Recognition of a DRBM domain-containing protein by a minibinder

An exposed β-sheet poses a mixed chemical problem: its edge offers backbone hydrogen bonds, while its face sets nonpolar side chains among charged ones. The target here, a DRBM domain-containing protein from Tulasnella sp. JGI-2019a, presented such a surface.

Target sequence: MPQADGFIQLIIPLTLLVTQPRWFTQVHNFAKRRWIDIHVVNVPEGPRHAEVWTSTIIIRDVRTDALVQCAGSMHSATGATKRSAQDAASYLALVALGVTQ

Starting 94-residue minibinder: PPPPLREIIRARRRLADALIELLKKVKRAQEAEEEEEEEEELLEEIRRQVERLERLLREADPLPPGERRAILRILEAIAGGRGRIEVIFFDDDD

Computed backbone of the complex, before any changes:
Amino acid sequence: MPQADGFIQLIIPLTLLVTQPRWFTQVHNFAKRRWIDIHVVNVPEGPRHAEVWTSTIIIRDVRTDALVQCAGSMHSATGATKRSAQDAASYLALVALGVTQ
Amino acid sequence: PPPPLREIIRARRRLADALIELLKKVKRAQEAEEEEEEEEELLEEIRRQVERLERLLREADPLPPGERRAILRILEAIAGGRGRIEVIFFDDDD
Repeated sequence: MPQADGFIQLIIPLTLLVTQPRWFTQVHNFAKRRWIDIHVVNVPEGPRHAEVWTSTIIIRDVRTDALVQCAGSMHSATGATKRSAQDAASYLALVALGVTQ
Repeated sequence: PPPPLREIIRARRRLADALIELLKKVKRAQEAEEEEEEEEELLEEIRRQVERLERLLREADPLPPGERRAILRILEAIAGGRGRIEVIFFDDDD
């Protein structure tokens, strides 16, 4: 596999086949399908030069009996950026929703 | 004995609704930042709502500790008066 030839073109298209799931996209798709209502709160903590972010996903309503135990639940995670905290909190929400392990 | 799951869900929903209404006011205050008099009125109302929610949180005994901690973290950030909280509402497009 010729990876030392500066094949930036090859790398870029392959990164679009990302093996890293975007957990927030999956939670957002649940909301777009109207199975749940969600809200996201992102809070910075610590000094400005070393801020960490805590993201909390609030599942306010659920529209299917299979998910009734998740109504009103809140799932929080921290990360070095808003995006990483939000994705980690989304993973916790998906576990609670029974979508992933 | 641990409280029944249904009581936990009920307490959780009540707190989530109250928190979401507070967060809506916080977002409006952030948007009114350039309107000094209106911002001050919103901030005073937010202070009262934070104190009310803190009391509700103390009385919501069957709440899981992790969820209690998440709410408290949000309330402390609001009380700090920073306006650095980012709130995203995903609307129901009914």

The binder laid its first and third helices across the sheet and paired a short strand with the target's edge at Ile38, Val40 and Asn42. Each round applied mutations to the parent sequence, the best binder design up to that point. All structures and binding effects described here were predicted by computation, not measured in a laboratory.

With Arg12 to Val, Leu19 to Ile, Ile20 to His and Ile88 to Phe, the binder of the first round was expected to bind far less tightly. The three original helix residues had touched a stretch of target including Ile58, Gln69 and Met74, while Ile88 had paired with target Val40. The variant could not be placed reliably, so its contacts offered no explanation.

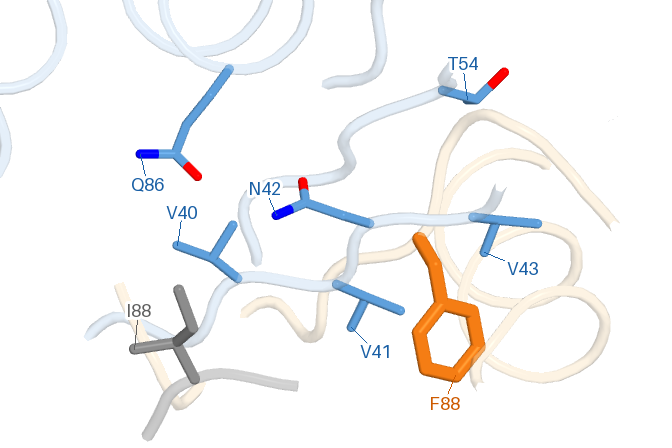
Ile88 to Phe, laid onto the parent's pose near target Val40, Val41 and Asn42, with the old side chain gray, the new one orange and target residues blue. Each close-up shows one of several predicted models, with close polar atoms joined by dashes; only those that persist from model to model count as bonds in the text.

The prediction for Phe90 to Tyr in round two was probably no real difference in affinity. Both rings lay against target Phe24, His28, Ile38 and Val40, and the backbone hydrogen bond to Ile38 persisted. The added hydroxyl appeared to be tolerated without finding a partner, and the parent kept Phe.

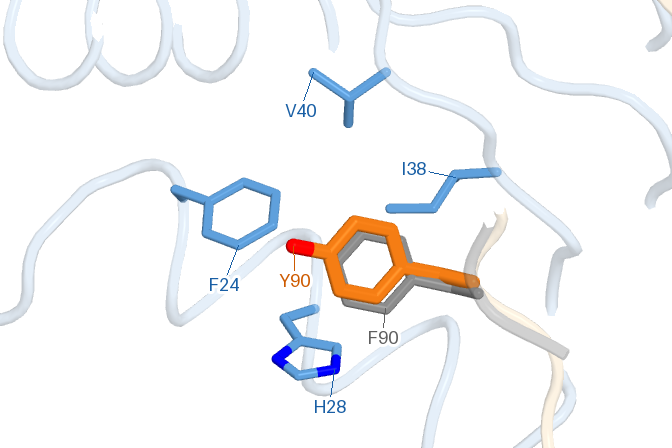
Phe90 to Tyr beside target Phe24, His28, Ile38 and Val40.

Round three's variant, with Arg12 to Tyr, Leu19 to Ile, Arg84 to Ile and Phe90 to Leu, was predicted to bind far less avidly than the parent sequence. Position 12 lost its hydrogen bond to target Gln69, and loop position 84 its salt bridge to target Glu51. Ile19 only grazed target Ile58 and Met74, and Leu90 fell short of target Val40. No single loss could be assigned the blame.

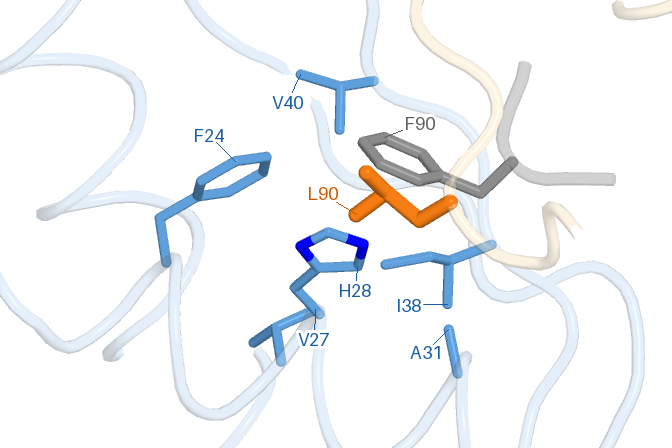
Phe90 to Leu among target Phe24, His28, Ile38 and Val40.

With Arg12 to Ser in round four, the binder was expected to bind about as tightly, and the parent stood. This first-helix arginine had hydrogen-bonded to the backbone of target Gln69 and touched Gly72 and Ser73. Serine reached only Gly72, while binder Glu67 gained contact with target Met74. The hydrogen bond seemed dispensable in this sequence.

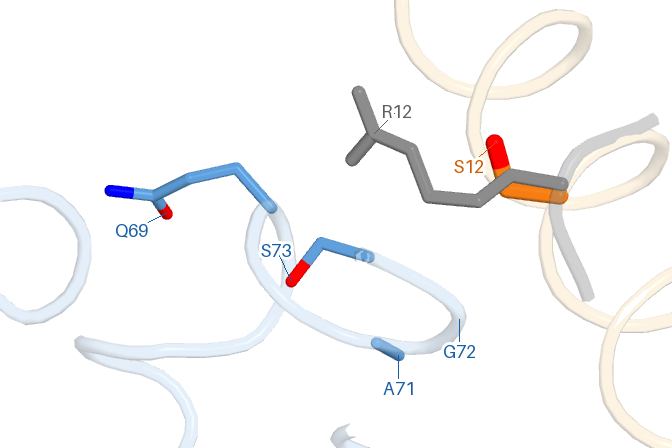
Arg12 to Ser near target Gln69, Gly72 and Ser73.

Round five combined Asp17 to Trp, Arg73 to Asn, Phe90 to Asn and Asp94 to Glu, and the prediction was probably no real change in affinity. Salt bridges to target Arg60 and Glu45 disappeared, as did the ring contacts at position 90. However, Trp17 lay along target Arg60 and hydrogen-bonded to its backbone, and Asn90 bonded to target Asp37; position 94 stayed free. Gains may have offset losses, and the set was not adopted.

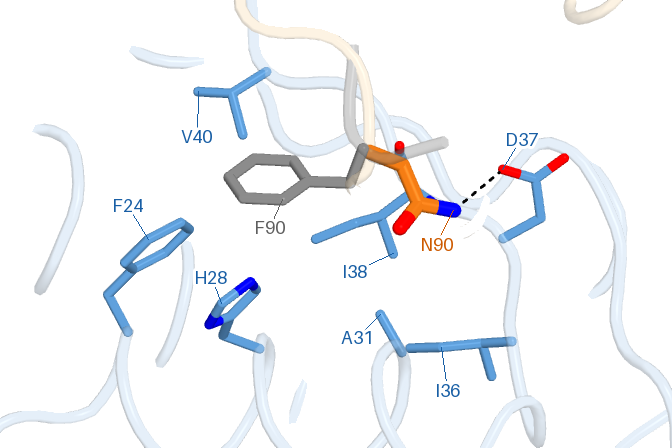
Phe90 to Asn near target Phe24, His28, Asp37 and Ile38.

The Leu23 to Lys variant of round six was predicted to bind far less avidly than the parent. Both side chains reached from the first helix to target Val41, so the contact survived while its chemistry changed. The likely cost was drawing a charged amine out of water beside a nonpolar residue that could not compensate it.

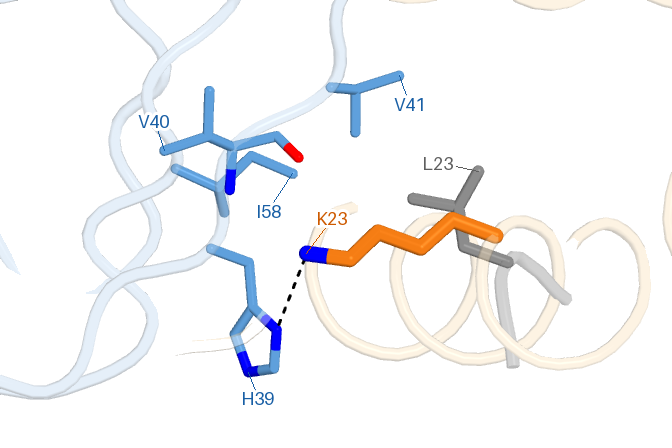
Leu23 to Lys beside target Val41 and Ile58.

With Lys24 to Arg, Ala77 to Leu, Arg84 to Ala and Phe90 to Met in round seven, the binder was expected to bind less tightly. Position 24 still held a positive charge near target Arg60, and position 77 still met target Val43. Ala84 gave up the salt bridge to target Glu51 and Met90 lost target Val40, either of which may have contributed.

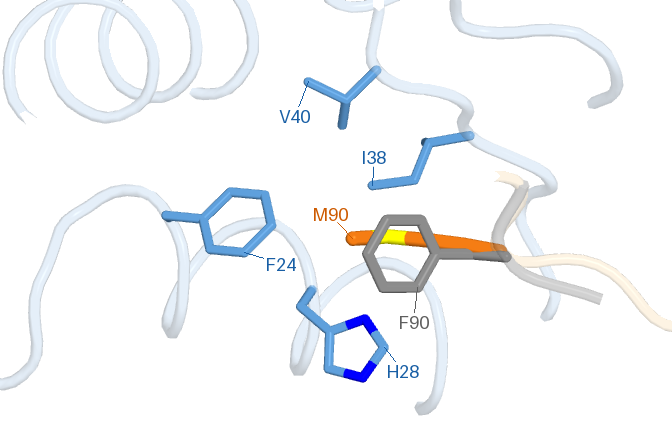
Phe90 to Met beside target Phe24, His28, Ile38 and Val40.

For Val87 to His in round eight, the computed affinity was probably no different. The strand's valine had scarcely reached target Val40, whereas histidine rested against target His39 and hydrogen-bonded to it. An exposed hydrogen bond often merely replaces one to water, which may explain the lack of benefit. The parent kept Val.

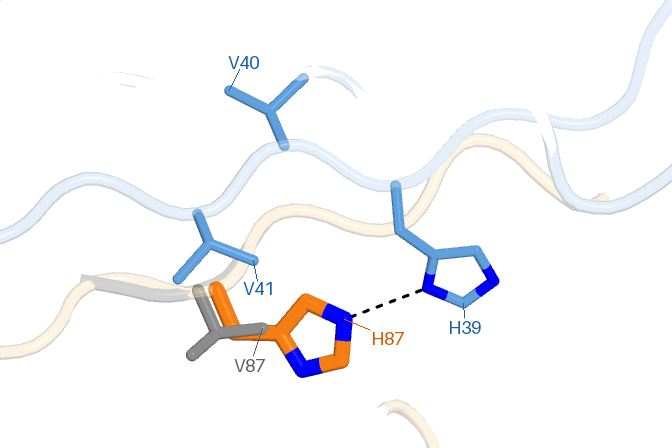
Val87 to His near target His39, Val40 and Val41.

Round nine's variant, with Arg12 to Glu, Ile85 to Glu, Asp92 to Ser and Asp94 to Asn, was predicted to bind far less avidly, and no dependable model of its complex emerged. In the parent, Arg12 had donated a hydrogen bond to target Gln69 and Ile85 had covered target Val43, while the two aspartates had no steady partners. A carboxylate would suit neither role, although that explanation remained an inference.

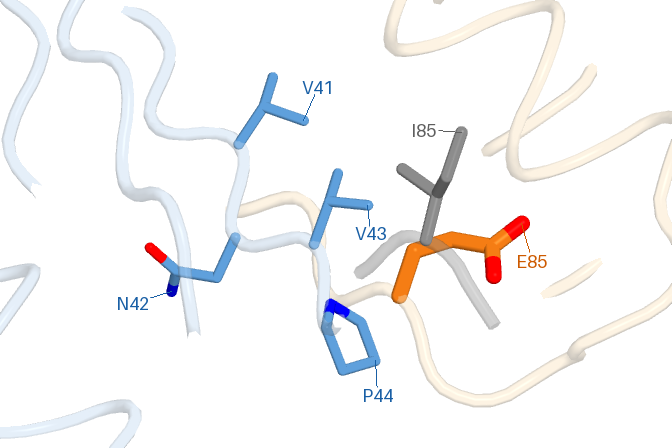
Ile85 to Glu near target Asn42, Val43 and Pro44.

With Ala16 to Ser in round ten, the binder was expected to bind more tightly, and this became the parent sequence. Both small residues sat where the first helix passed over target Gly72, and serine showed no new hydrogen bond to the target. Binder Arg13 left target Ala71, and binder Glu67 met target Met74, as it also had in unimproved variants. The contacts did not explain the gain.

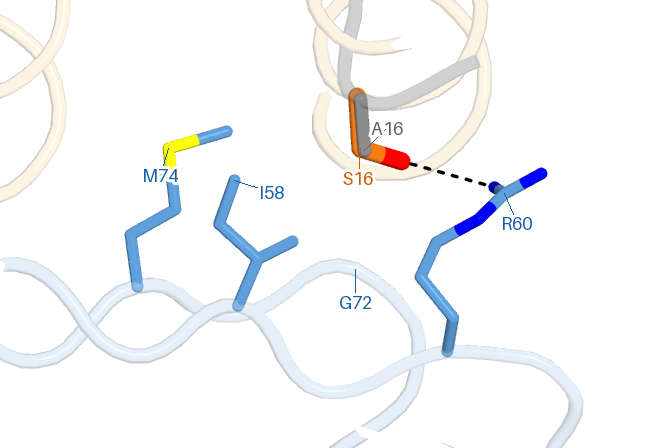
Ala16 to Ser near target Ile58, Arg60, Gly72 and Met74.

The prediction for Arg12 to Gln in round eleven was probably a large loss of affinity. Glutamine still touched target Gly72 and Ser73 but lacked the hydrogen bond to the Gln69 backbone. Serine had shed that bond harmlessly, so its loss was not a sufficient explanation. The difference might have lain in glutamine itself or in the presence of binder Ser16, one helical turn away.

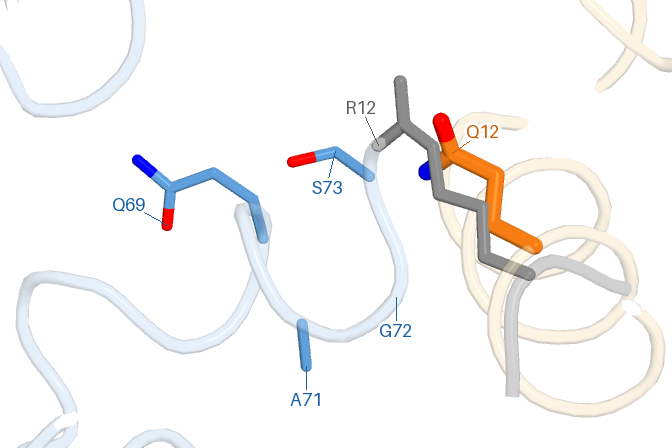
Arg12 to Gln near target Gln69, Gly72 and Ser73.

Round twelve's variant, with Arg84 to Asn, Glu86 to Tyr, Ile88 to Asp and Phe89 to Gln, was predicted to bind less avidly than the parent. Strand pairing survived, but the salt bridges from positions 84 and 86 to target Glu51 and Lys82 did not. Tyr86 spread over target Asn42, Pro44 and Trp53, and Gln89 hydrogen-bonded to target His39, apparently without making up the difference.

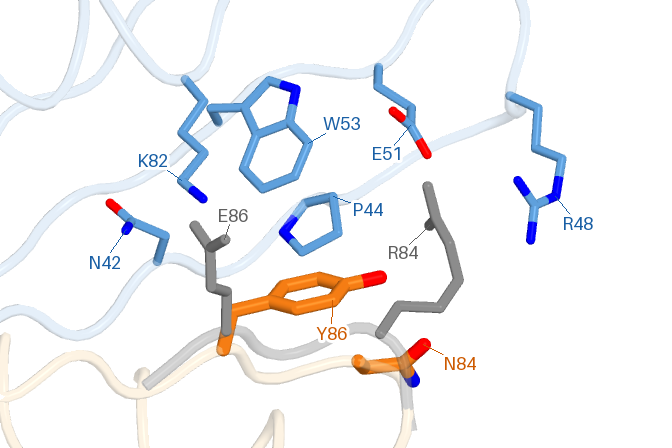
Glu86 to Tyr and Arg84 to Asn among target Asn42, Pro44, Glu51, Trp53 and Lys82.

With Glu86 to Arg in round thirteen, the binder was expected to bind less tightly. Glutamate had formed a salt bridge with target Lys82 and a side-chain hydrogen bond with target Asn42. Arginine retained only the backbone pairing and brought a positive charge near the lysine, plausibly turning attraction into repulsion.

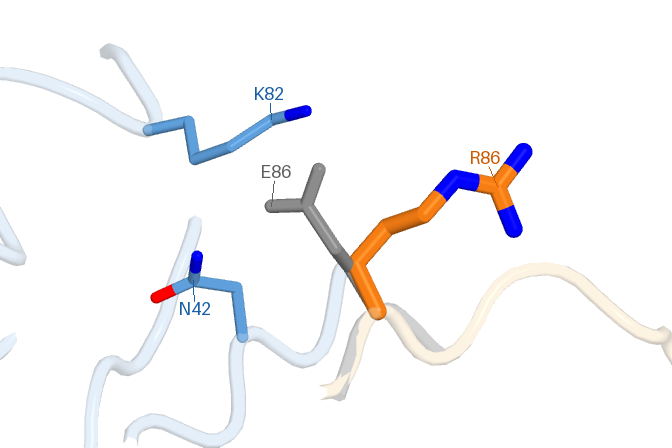
Glu86 to Arg beside target Asn42 and Lys82.

Round fourteen brought Gly80 to Arg, Glu86 to Ser, Phe90 to Tyr and Asp92 to Lys, and the prediction was probably a gain in affinity. All four entered the parent sequence. Arg80 found no steady partner, Ser86 kept the strand pairing without the salt bridge, and Tyr90 preserved the ring contacts. Where Asp92 had only brushed target Asp37, Lys92 made a backbone hydrogen bond to it and leaned on target Trp35, despite the nearby charge of target Arg63. This attachment of the tail may have helped, but it was not tested alone.

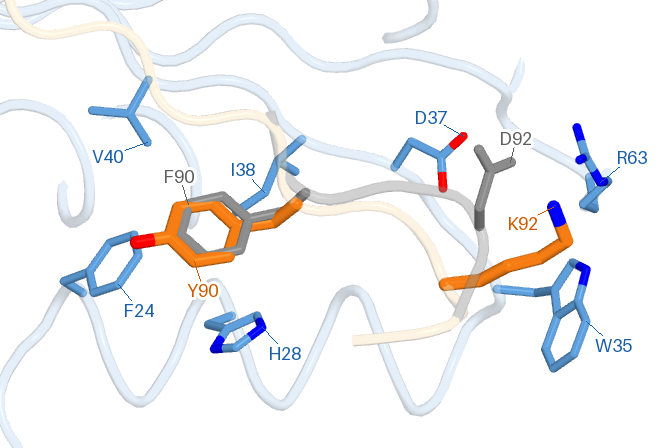
Phe90 to Tyr and Asp92 to Lys near target Phe24, His28, Trp35, Asp37 and Arg63.

Round fifteen's variant, with Ile20 to Phe, Ala70 to Val, Ile71 to Val and Phe89 to Leu, was predicted to bind far less avidly than the new parent. Positions 20, 71 and 89 kept their partners among target His39, Arg60 and Met74, and Val70 pressed against target Thr56 and Met74. Binder Leu5 and Ile9, however, both left target Gln69. Altered side-chain shapes may have disturbed the seating of the helices, even though all four remained nonpolar.

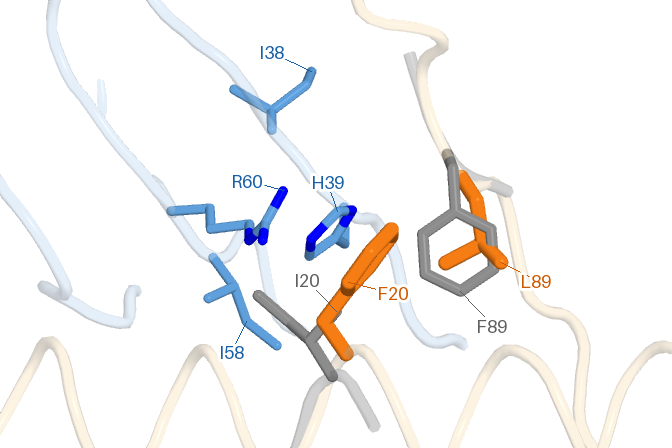
Ile20 to Phe and Phe89 to Leu near target His39, Ile58 and Arg60.

With Arg12 to Gln, applied to the current parent in round sixteen, the binder was again expected to bind far less tightly. The hydrogen bond to target Gln69 vanished, and glutamine hardly reached target Gly72 and Ser73. Binder Ile9 also left Gln69, and binder Lys92 released target Trp35 and Asp37, suggesting an effect that spread beyond the mutated site.

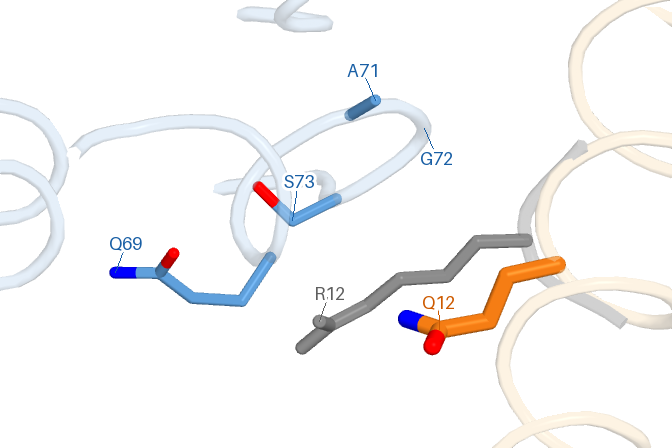
Arg12 to Gln beside target Gln69, Ala71, Gly72 and Ser73.

For Ile71 to Phe, Arg84 to Tyr, Phe89 to Tyr and Asp94 to Asn in round seventeen, the computed result was probably a large loss of affinity. Tyr84 could not replace the salt bridge to target Glu51, and Asn94 lost a backbone hydrogen bond that this parent made to target Lys32. Phe71 and Tyr89 still met target Met74 and His39, respectively, but the whole binder shifted, perhaps to accommodate the added bulk.

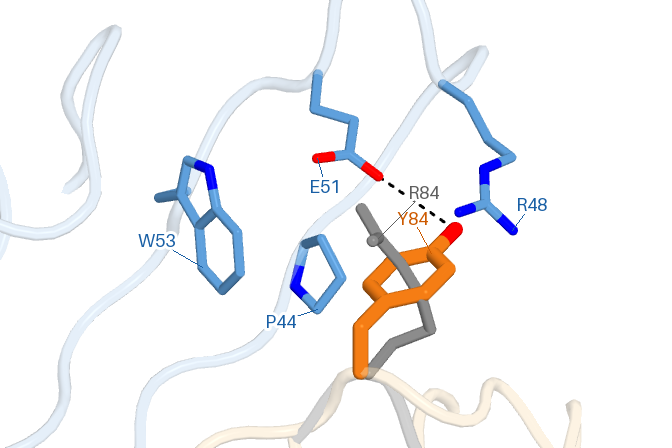
Arg84 to Tyr among target Pro44, Arg48, Glu51 and Trp53.

Round eighteen's variant, with Ser86 to Asp, Phe89 to Pro, Tyr90 to Asp and Lys92 to Asp, was predicted to bind less avidly than the parent. Asp86 restored the salt bridge to target Lys82, but positions 89, 90 and 92 lost all steady contact, including the backbone pairing with target Ile38. Proline, with its constrained backbone, may have broken the strand, and the aspartates could not reproduce the lost nonpolar contacts.

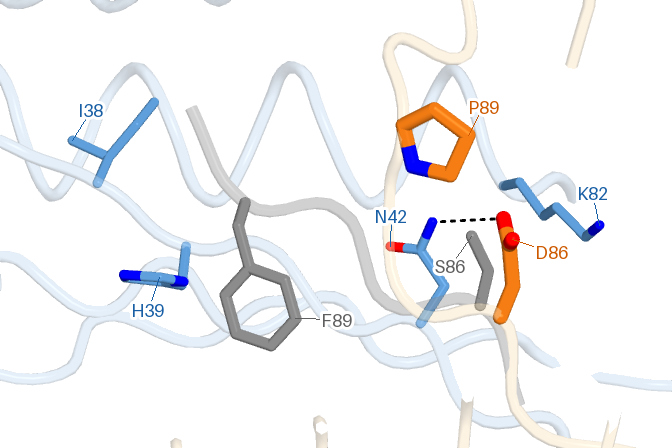
Ser86 to Asp and Phe89 to Pro near target Ile38, His39, Asn42 and Lys82.

The best design overall was that of round fourteen, carrying Ala16 to Ser, Gly80 to Arg, Glu86 to Ser, Phe90 to Tyr and Asp92 to Lys. Its interface was modelled with confidence, and it was predicted to bind more tightly than the starting design.

Final sequence: PPPPLREIIRARRRLSDALIELLKKVKRAQEAEEEEEEEEELLEEIRRQVERLERLLREADPLPPGERRAILRILEAIARGRGRISVIFYDKDD

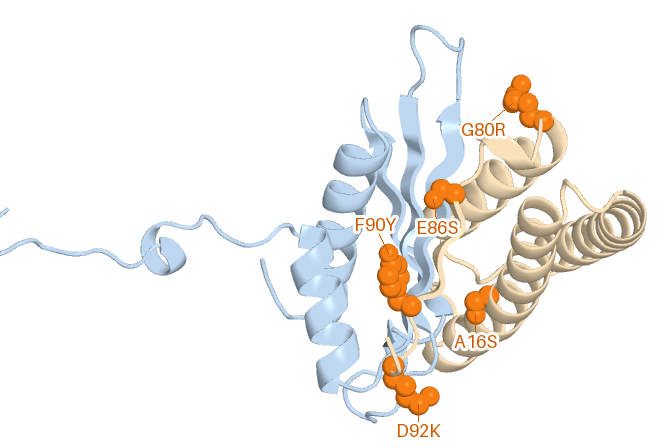
The final complex, with the target pale blue, the binder pale orange and side chains that differ from the start shown as orange spheres.

The predictions favored a binder whose backbone at positions 86, 88 and 90 paired with target Asn42, Val40 and Ile38. Phe and Tyr served about equally at position 90, beside target Phe24 and His28, although Asn was tolerated in one combination. Position 86 accommodated Glu or, among other mutations, Ser. On either side of the strand, the favored design had Arg84 facing target Glu51 and Lys92 against target Trp35, though neither contribution was isolated.

Across the sheet, the predictions favored nonpolar binder residues (Leu19, Ile20, Leu23, Ile71, Ile74 and Ile85) over the patch around target Val41, Val43, Ile58 and Met74, together with binder Ser16 over target Gly72 and binder Arg12 reaching target Gln69. Single mutations argued against Lys at 23, Arg at 86 and, with Ser16 present, Gln at 12. Combined mutations argued more tentatively against reshaping the helices' nonpolar side chains, removing Arg84 or placing proline in the pairing strand.